The starting design was a 118-residue nanobody directed at a YolD-like family protein from Ammoniphilus oxalaticus. It lay along an acidic helix of the target, engaging it through all three CDRs and part of the framework. Nothing here was measured, and every structure and outcome came from computational prediction.

Target: MIKDRGNIKWTSMMLAEHRGLLQQLEESARDVNPPVKSAEELAELAEQAAWALEQRRIVTISYWQNKRKQTTSGLIKQIDRRTQALMIVTECGGVSWIAAKTIFSFE

Starting nanobody: QVQLVEYGGGSVQAGGYLRLSCVASGSDFSSYAMGWYRQAPGKERELVASITRRGTTNYADSVKGRFTISRDNAKNTVYLQMNSLKPEDTAVYYCAASNVLEGGEKYWGQGTQVTVSS

Predicted complex (target, then binder):
């Protein structure tokens, strides 16, 4: 039946475009904005990070990357004061550099 | 330049309590994050407790639930309340101040002895 075959083809093309738009909306709805931090909040994080480094304390950091909230746990091994970034080494030896301005929370 | 002087050390029996204070002079105390460190003979100096300029605290696992750090910016003083003391807490206790905006260098007090007998 031409109507069914035509409707199926046209409907499938509209559904593909509709699904593409819905996927874009769904993906953007999951996007997270980066944190906004004052200079005082950044100094607070720097204070906490410096002491965690000295203490050799395992920290848990929630941070923004690729439009998503990410979480990592490990030891702070280095703090780069020029870039205001933390080097985190996980228990498995993985290395991450996390900019302080991207941090949502610091345990 | 900030100068730090510790008070309140002494000898106490296990299970007892002491309150240390550290009085700062010579600079704006409220611009410093503060910490208490301790060093027992033959051991490394270790951070016991810290408090940020905004009052966020952190503790070594060995003292959590027993020690409390606090600050009083009006009196230029940081305190360490030490409860349920153990012989393992015996050490010289040092007050430290740092300002990350000034490169993070620490200023140290001369220390006060805490001795906990069993």
């Amino acid at each position: 039946m031409i109507k069914d075959r035509g409707n199926i083809k046209w409907t499938s093309m509209m559904l593909a475009e509709h699904r593409g738009l819905l996927q874009q909306l769904e993906e953007s709805a999951r996007d997270v904005n980066p944190p906004v931090k004052s200079a005082e909040e950044l100094a607070e994080l720097a204070e906490q990070a410096a002491w965690a480094l000295e203490q050799r304390r395992i920290v848990t950091i929630s941070y923004w990357q690729n439009k998503r909230k990410q979480t990592t746990s490990g030891l702070i091994k280095q703090i780069d004061r020029r870039t205001q970034a933390l080097m985190i080494v996980t228990e498995c030896g993985g290395v991450s550099w996390i900019a302080a301005k991207t941090i949502f929370s610091f345990e | 330049q900030v100068q730090l002087v510790e008070y309140g050390g002494g000898s106490v029996q296990a299970g007892g309590y002491l309150r240390l204070s550290c009085v700062a002079s010579g600079s704006d105390f409220s611009s410093y994050a503060m910490g208490w460190y301790r060093q027992a003979p033959g051991k490394e100096r270790e951070l016991v407790a810290s408090i940020t300029r905004r009052g966020t605290t952190n503790y070594a696992d060995s003292v959590k639930g027993r020690f409390t750090i606090s600050r009083d910016n009006a009196k230029n003083t940081v305190y360490l309340q030490m409860n349920s003391l153990k012989p393992e807490d015996t050490a010289v206790y040092y007050c430290a101040a740092s300002n990350v905006l000034e490169g993070g260098e620490k200023y140290w007090g001369q220390g006060t002895q805490v001795t906990v007998s069993s």

Numbering runs sequentially along each chain, without an antibody scheme. In the nanobody's CDR2, Thr52, Arg53, Arg54 and Thr56 met the target's Glu40, Glu44 and Glu47, while Asn58 and Tyr59 reached the helix's far end. Nanobody Ala33, Leu47 and Ser50 surrounded the target's Trp51. Its Val100 rested on target Ala46 and Glu47, and its Tyr37 and Lys106 held target Glu54.

## Mutant 1

M34D gave a poorer predicted binder. Met34 in CDR1 had only grazed the target's Trp51, and with aspartate the nanobody could not be placed reliably. This position usually faces the nanobody's core, so a buried charge may have unsettled the loop.

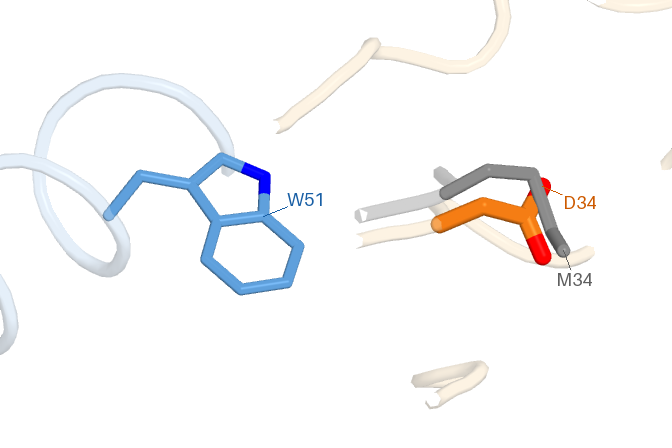
M34D beside target Trp51, with the old side chain gray, the new one orange and target residues blue. Dashes in these pictures mark polar contacts in a single prediction; the text counts only contacts that most of the models share.

## Mutant 2

S50R/T52Y/V100I scored below the starting design, with no dependable binding mode. Ser50 had sat against the target's Trp51, Thr52 had hydrogen-bonded to its Glu44, and Val100 had leaned on its helix. All the replacements were larger, so crowding was a plausible cause.

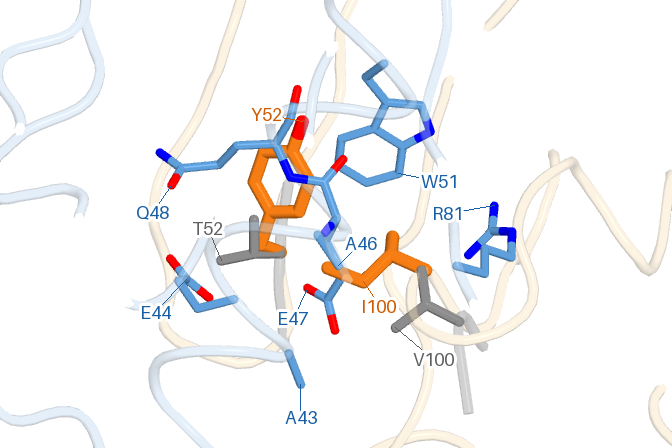
T52Y and V100I, overlaid on the earlier pose, near target Glu44, Ala46, Glu47 and Trp51.

## Mutant 3

With S50V/T52E/G104S, predicted binding was much weaker and the placement uncertain. Glutamate replaced a threonine lying against the target's Glu44 and Glu47, inviting charge repulsion. Nanobody Gly104 had no consistent target contact, but neither its change nor the valine beside target Trp51 could be judged separately.

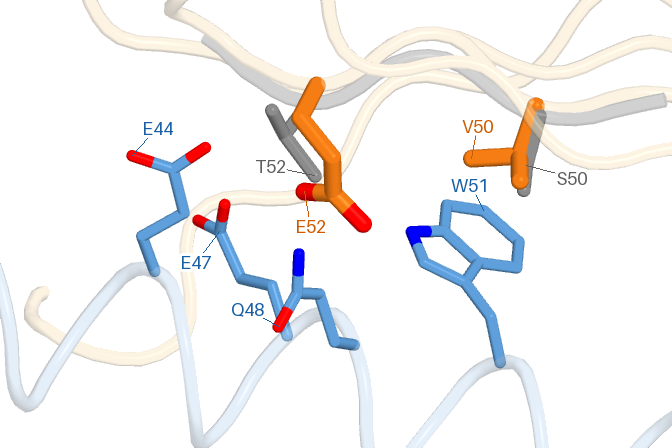
T52E and S50V with target Glu44, Glu47, Gln48 and Trp51.

## Mutant 4

S98F/G103I/K106L was far inferior by the score and yielded no trustworthy complex. In CDR3, Ser98 and Gly103 had only brushed the target's Trp51 and Arg81, respectively. Leucine could not reproduce Lys106's salt bridge to target Glu54, though the added bulk elsewhere may also have hurt.

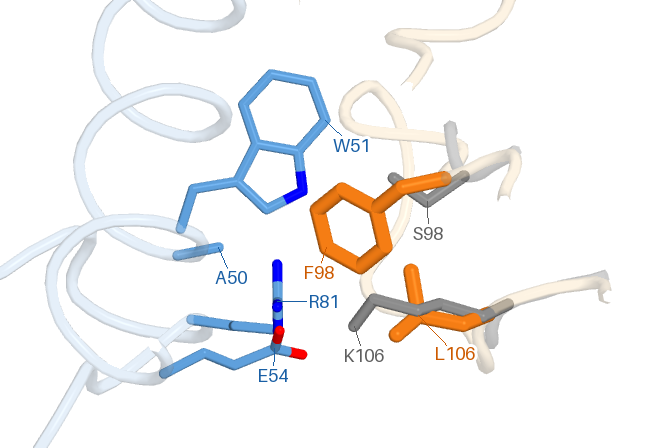
K106L and S98F, overlaid on the earlier pose, near target Ala50, Trp51 and Glu54.

## Mutant 5

A33P/S50R/G103L was expected to be a much weaker binder, and its orientation was unresolved. Nanobody Ala33 and Ser50 had both fitted against the target's Trp51. A rigid proline and a long arginine may have spoiled that fit, while leucine removed a flexible glycine from CDR3.

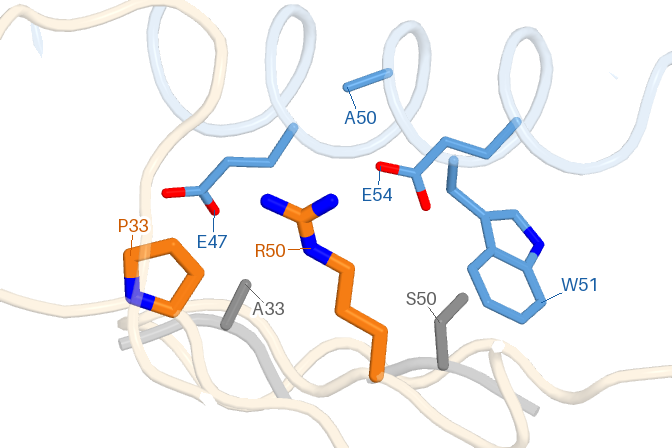
S50R and A33P around target Glu47, Ala50, Trp51 and Glu54.

## Mutant 6

T52S/T56G/N58L scored far below the starting design and lacked a reliable pose. The nanobody's two threonines had hydrogen-bonded to target Glu44, and its Asn58 to target Gln55 and Arg57. Only serine retained a side chain capable of such bonds, which probably left CDR2 poorly anchored.

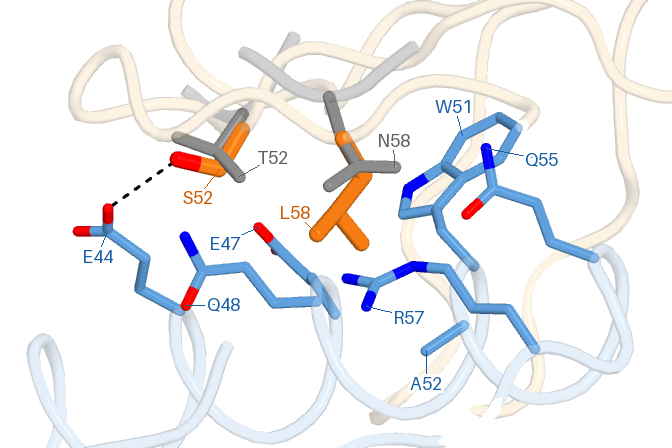
N58L and T52S near target Glu44, Glu47, Gln55 and Arg57.

## Mutant 7

Y59F left predicted binding about the same and was not carried forward. This CDR2 residue hydrogen-bonded to the target's Gln55 through the backbone both before and after, so the tyrosine hydroxyl appeared dispensable.

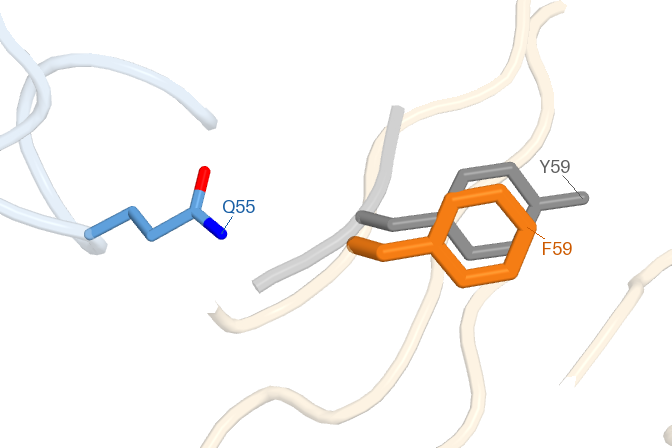
Y59F beside target Gln55.

## Mutant 8

T52N/N58L/E105D made a much poorer predicted binder, with no clear placement. Nanobody Glu105 had made no lasting target contact. Suspicion therefore fell on reshaping Thr52, which fitted against target Glu44 and Glu47, and on removing Asn58's hydrogen bonds, although neither change was isolated.

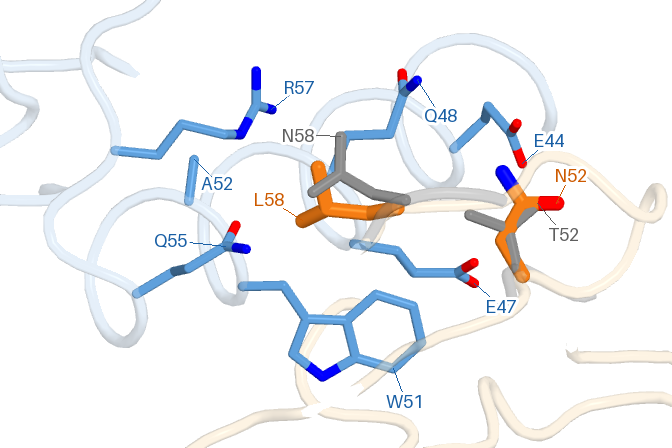
T52N and N58L, overlaid on the earlier pose, near target Glu44, Glu47, Gln55 and Arg57.

## Mutant 9

Predicted binding was far weaker with R53I. Arg53 had held the target's Glu47 through a salt bridge, a backbone hydrogen bond and packing, whereas the mutant had no credible pose. Isoleucine lacked the charge, and its branching close to the backbone may have suited this loop badly.

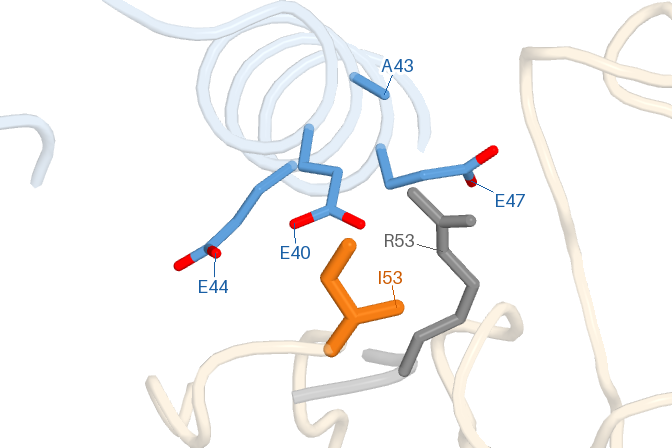
R53I near target Glu40, Ala43, Glu44 and Glu47.

## Mutant 10

A33F/R53K/N58W was much inferior by the score and could not be positioned with confidence. Lysine kept a positive charge for the target's Glu47. However, large rings replaced the alanine against target Trp51 and the asparagine bonded to target Gln55 and Arg57, possibly overfilling both sites.

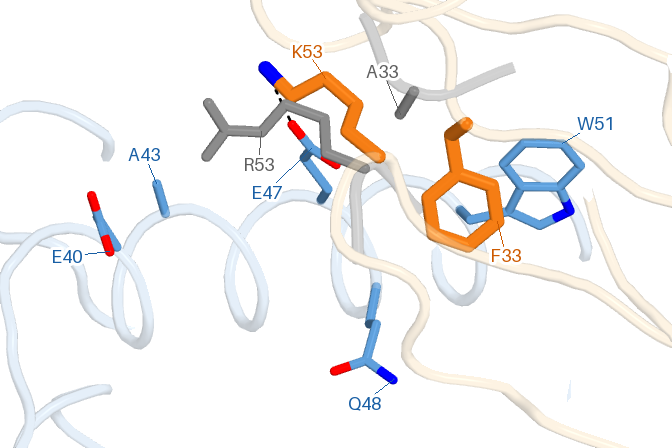
R53K and A33F with target Ala43, Glu47 and Trp51.

## Mutant 11

S50V/I51T/R53Y scored above the starting design and became the best design so far. Val50 still lay against the target's Trp51, which Thr51, like the isoleucine before it, hardly touched. Tyr53 gave up the hold on target Glu47 and merely skimmed Glu44.

Nanobody Thr52 and Asn58 now met target Trp51, and Thr56 met target Gln48, while Ala33 left target Trp51 and Asn58 left target Arg57. This repacking may have outweighed the lost salt bridge, but no individual change could take the credit.

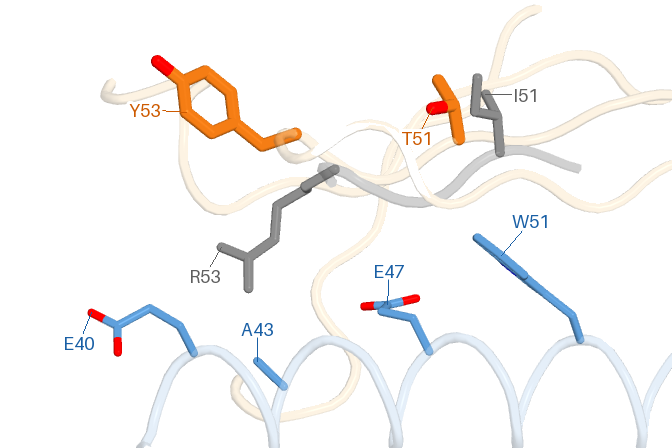
R53Y and I51T near target Glu40, Ala43, Glu47 and Trp51.

## Mutant 12

Y53R was a poorer predicted binder than mutant 11. The restored arginine only brushed the target's Glu40, Ala43 and Glu44, without bridging to Glu47. Nanobody Ala33 regained target Trp51, but Leu47 and Asn58 lost it, and Thr56 slipped off target Gln48. Arginine seemed to disturb the packing here without compensation.

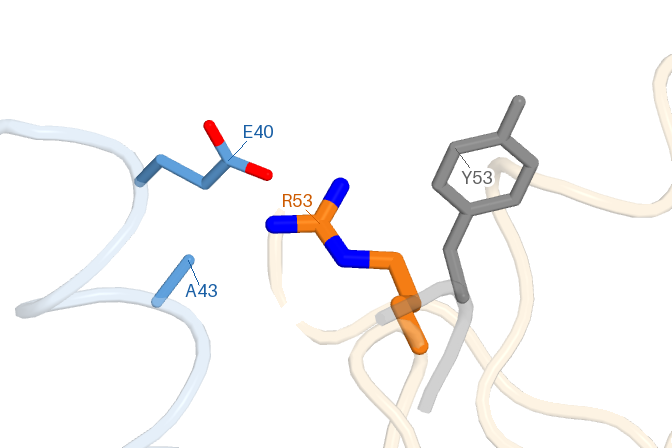
Y53R beside target Glu40 and Ala43.

## Mutant 13

T56G/Y59R/S98A was expected to be a far weaker binder than mutant 11, and no convincing complex emerged. It removed the hydroxyls with which Thr56 and Ser98 could bond to the target's Glu44 and Glu47. Arginine also replaced a tyrosine whose backbone had bonded to target Gln55, leaving the blame uncertain.

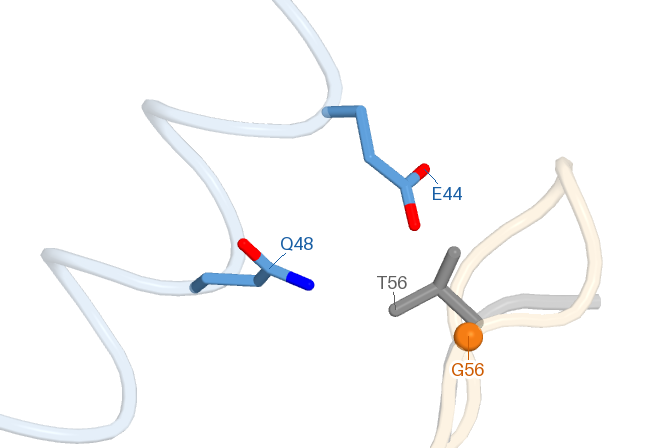
T56G with target Glu44 and Gln48.

## Mutant 14

A33S/Y53R/S98M was superior to mutant 11 by the score and took over as the best design so far. Alanine had only rested on the target's Glu47, but Ser33 packed against and hydrogen-bonded to both Glu47 and Trp51. Met98 traded serine's bond to target Glu47 for packing on Ala50 and Trp51. Arg53 recovered its full grip on target Glu47.

Nanobody Tyr37 gained contact with target Trp51, Leu47 with target Glu54, and Asn58 with target Arg57. Thr52 and Asn58 left target Trp51, and Val100 lost a backbone bond to target Glu47. Since Y53R alone had hurt, the gain apparently needed one or both accompanying changes.

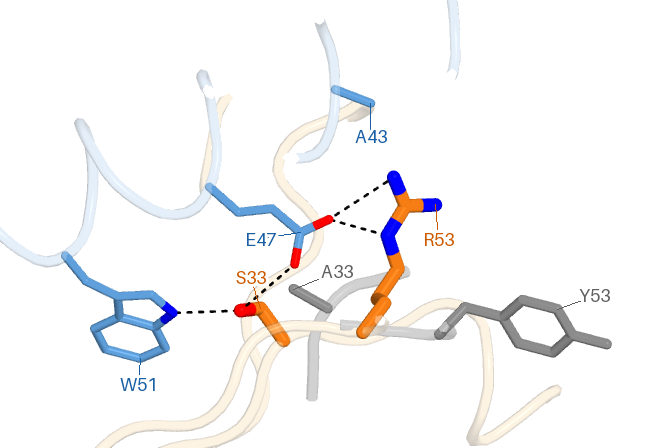
A33S and Y53R with target Ala43, Glu47 and Trp51.

## Mutant 15

R53K scored far below mutant 14. Lysine kept the salt bridge, backbone hydrogen bond and packing with the target's Glu47, so the contacts did not explain the drop. Arginine's broader, flatter charged group may have mattered.

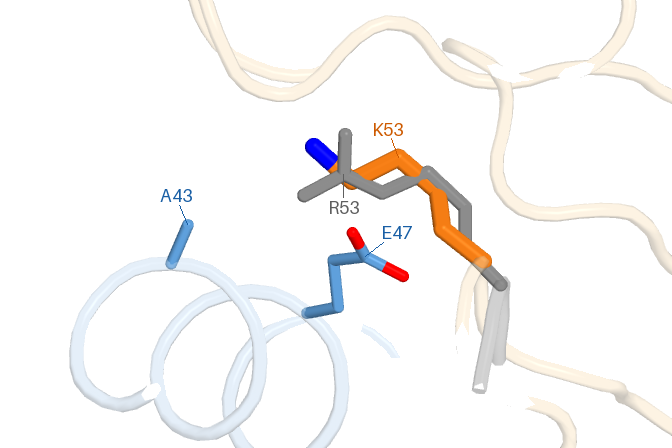
R53K beside target Ala43 and Glu47.

## Mutant 16

With V50S, predicted binding was stronger than for mutant 14, making this the best design so far. Serine packed on the target's Trp51 just as valine had. Nanobody Leu47 gained a backbone hydrogen bond to target Gln55 and Thr52 reached target Gln48, suggesting that the smaller residue allowed closer seating.

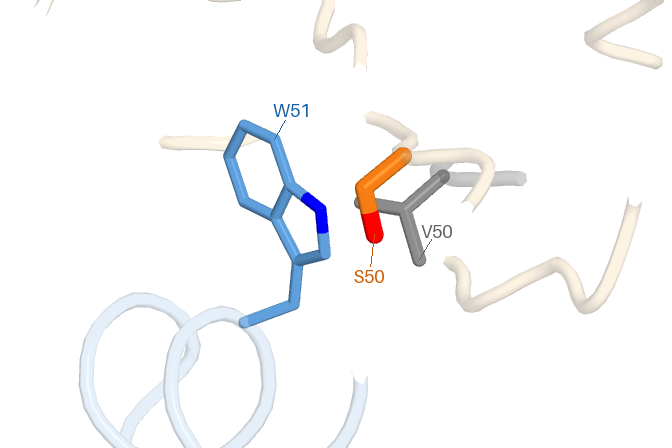
V50S against target Trp51.

## Mutant 17

N58Y/V100I/G103P was a much poorer predicted binder than mutant 16. Tyr58 exchanged asparagine's hydrogen bond and packing with the target's Arg57 for contact with Gln55. Ile100 kept target Glu47 but lost Ala46, and nanobody Thr52 lost target Gln48. Pro103 packed on target Arg81, which glycine had only grazed, but this apparently did not offset the losses.

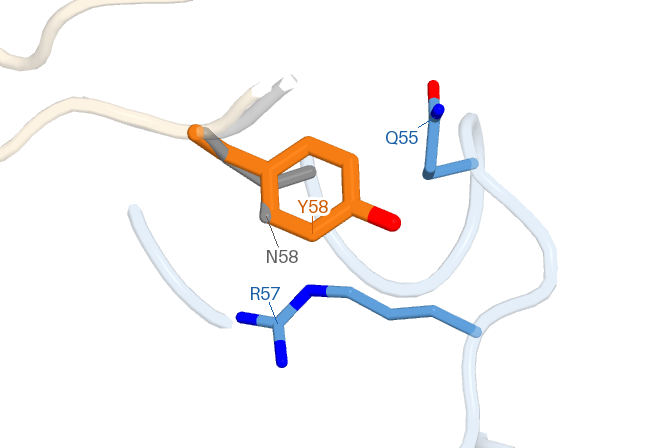
N58Y near target Gln55 and Arg57.

## What the target wants

Mutant 16 was the best overall, scoring far above the start, with a confidently modelled interface. Its net changes were A33S/I51T/S98M.

Final nanobody: QVQLVEYGGGSVQAGGYLRLSCVASGSDFSSYSMGWYRQAPGKERELVASTTRRGTTNYADSVKGRFTISRDNAKNTVYLQMNSLKPEDTAVYYCAAMNVLEGGEKYWGQGTQVTVSS

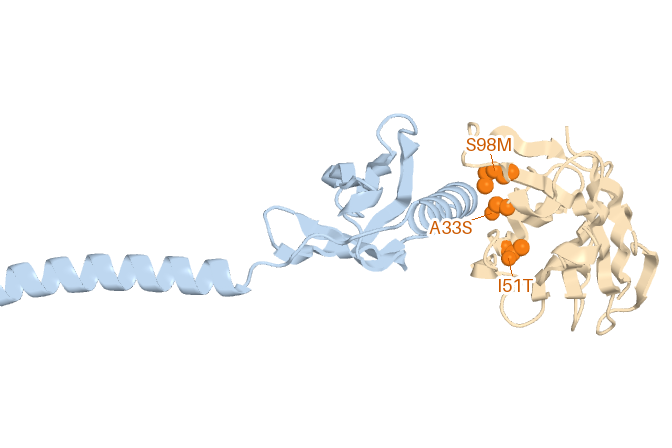
The final complex, with the target pale blue, the nanobody pale orange and side chains that differ from the start as orange spheres.

The predictions favored a snug enclosure of the target's Trp51, built from nanobody Ser33, Ser50, Tyr37, Leu47 and a flexible, hydrophobic Met98. The target's acidic residues suited hydrogen-bond donors and positive charges: nanobody Thr52 and Thr56 for Glu44, Ser33 and Arg53 for Glu47, and Tyr37 and Lys106 for Glu54. Compact Val100 covered target Ala46, and polar Asn58 held target Arg57.

Single changes favored serine over valine at nanobody position 50, and arginine over lysine or isoleucine at 53, although tyrosine beat arginine in one setting. They also argued against aspartate at 34. More tentatively, because the changes came in groups, the predictions disfavored bulky residues at 33, 50 and 58, replacing Thr52, and stripping the polar groups from Thr56 or Lys106.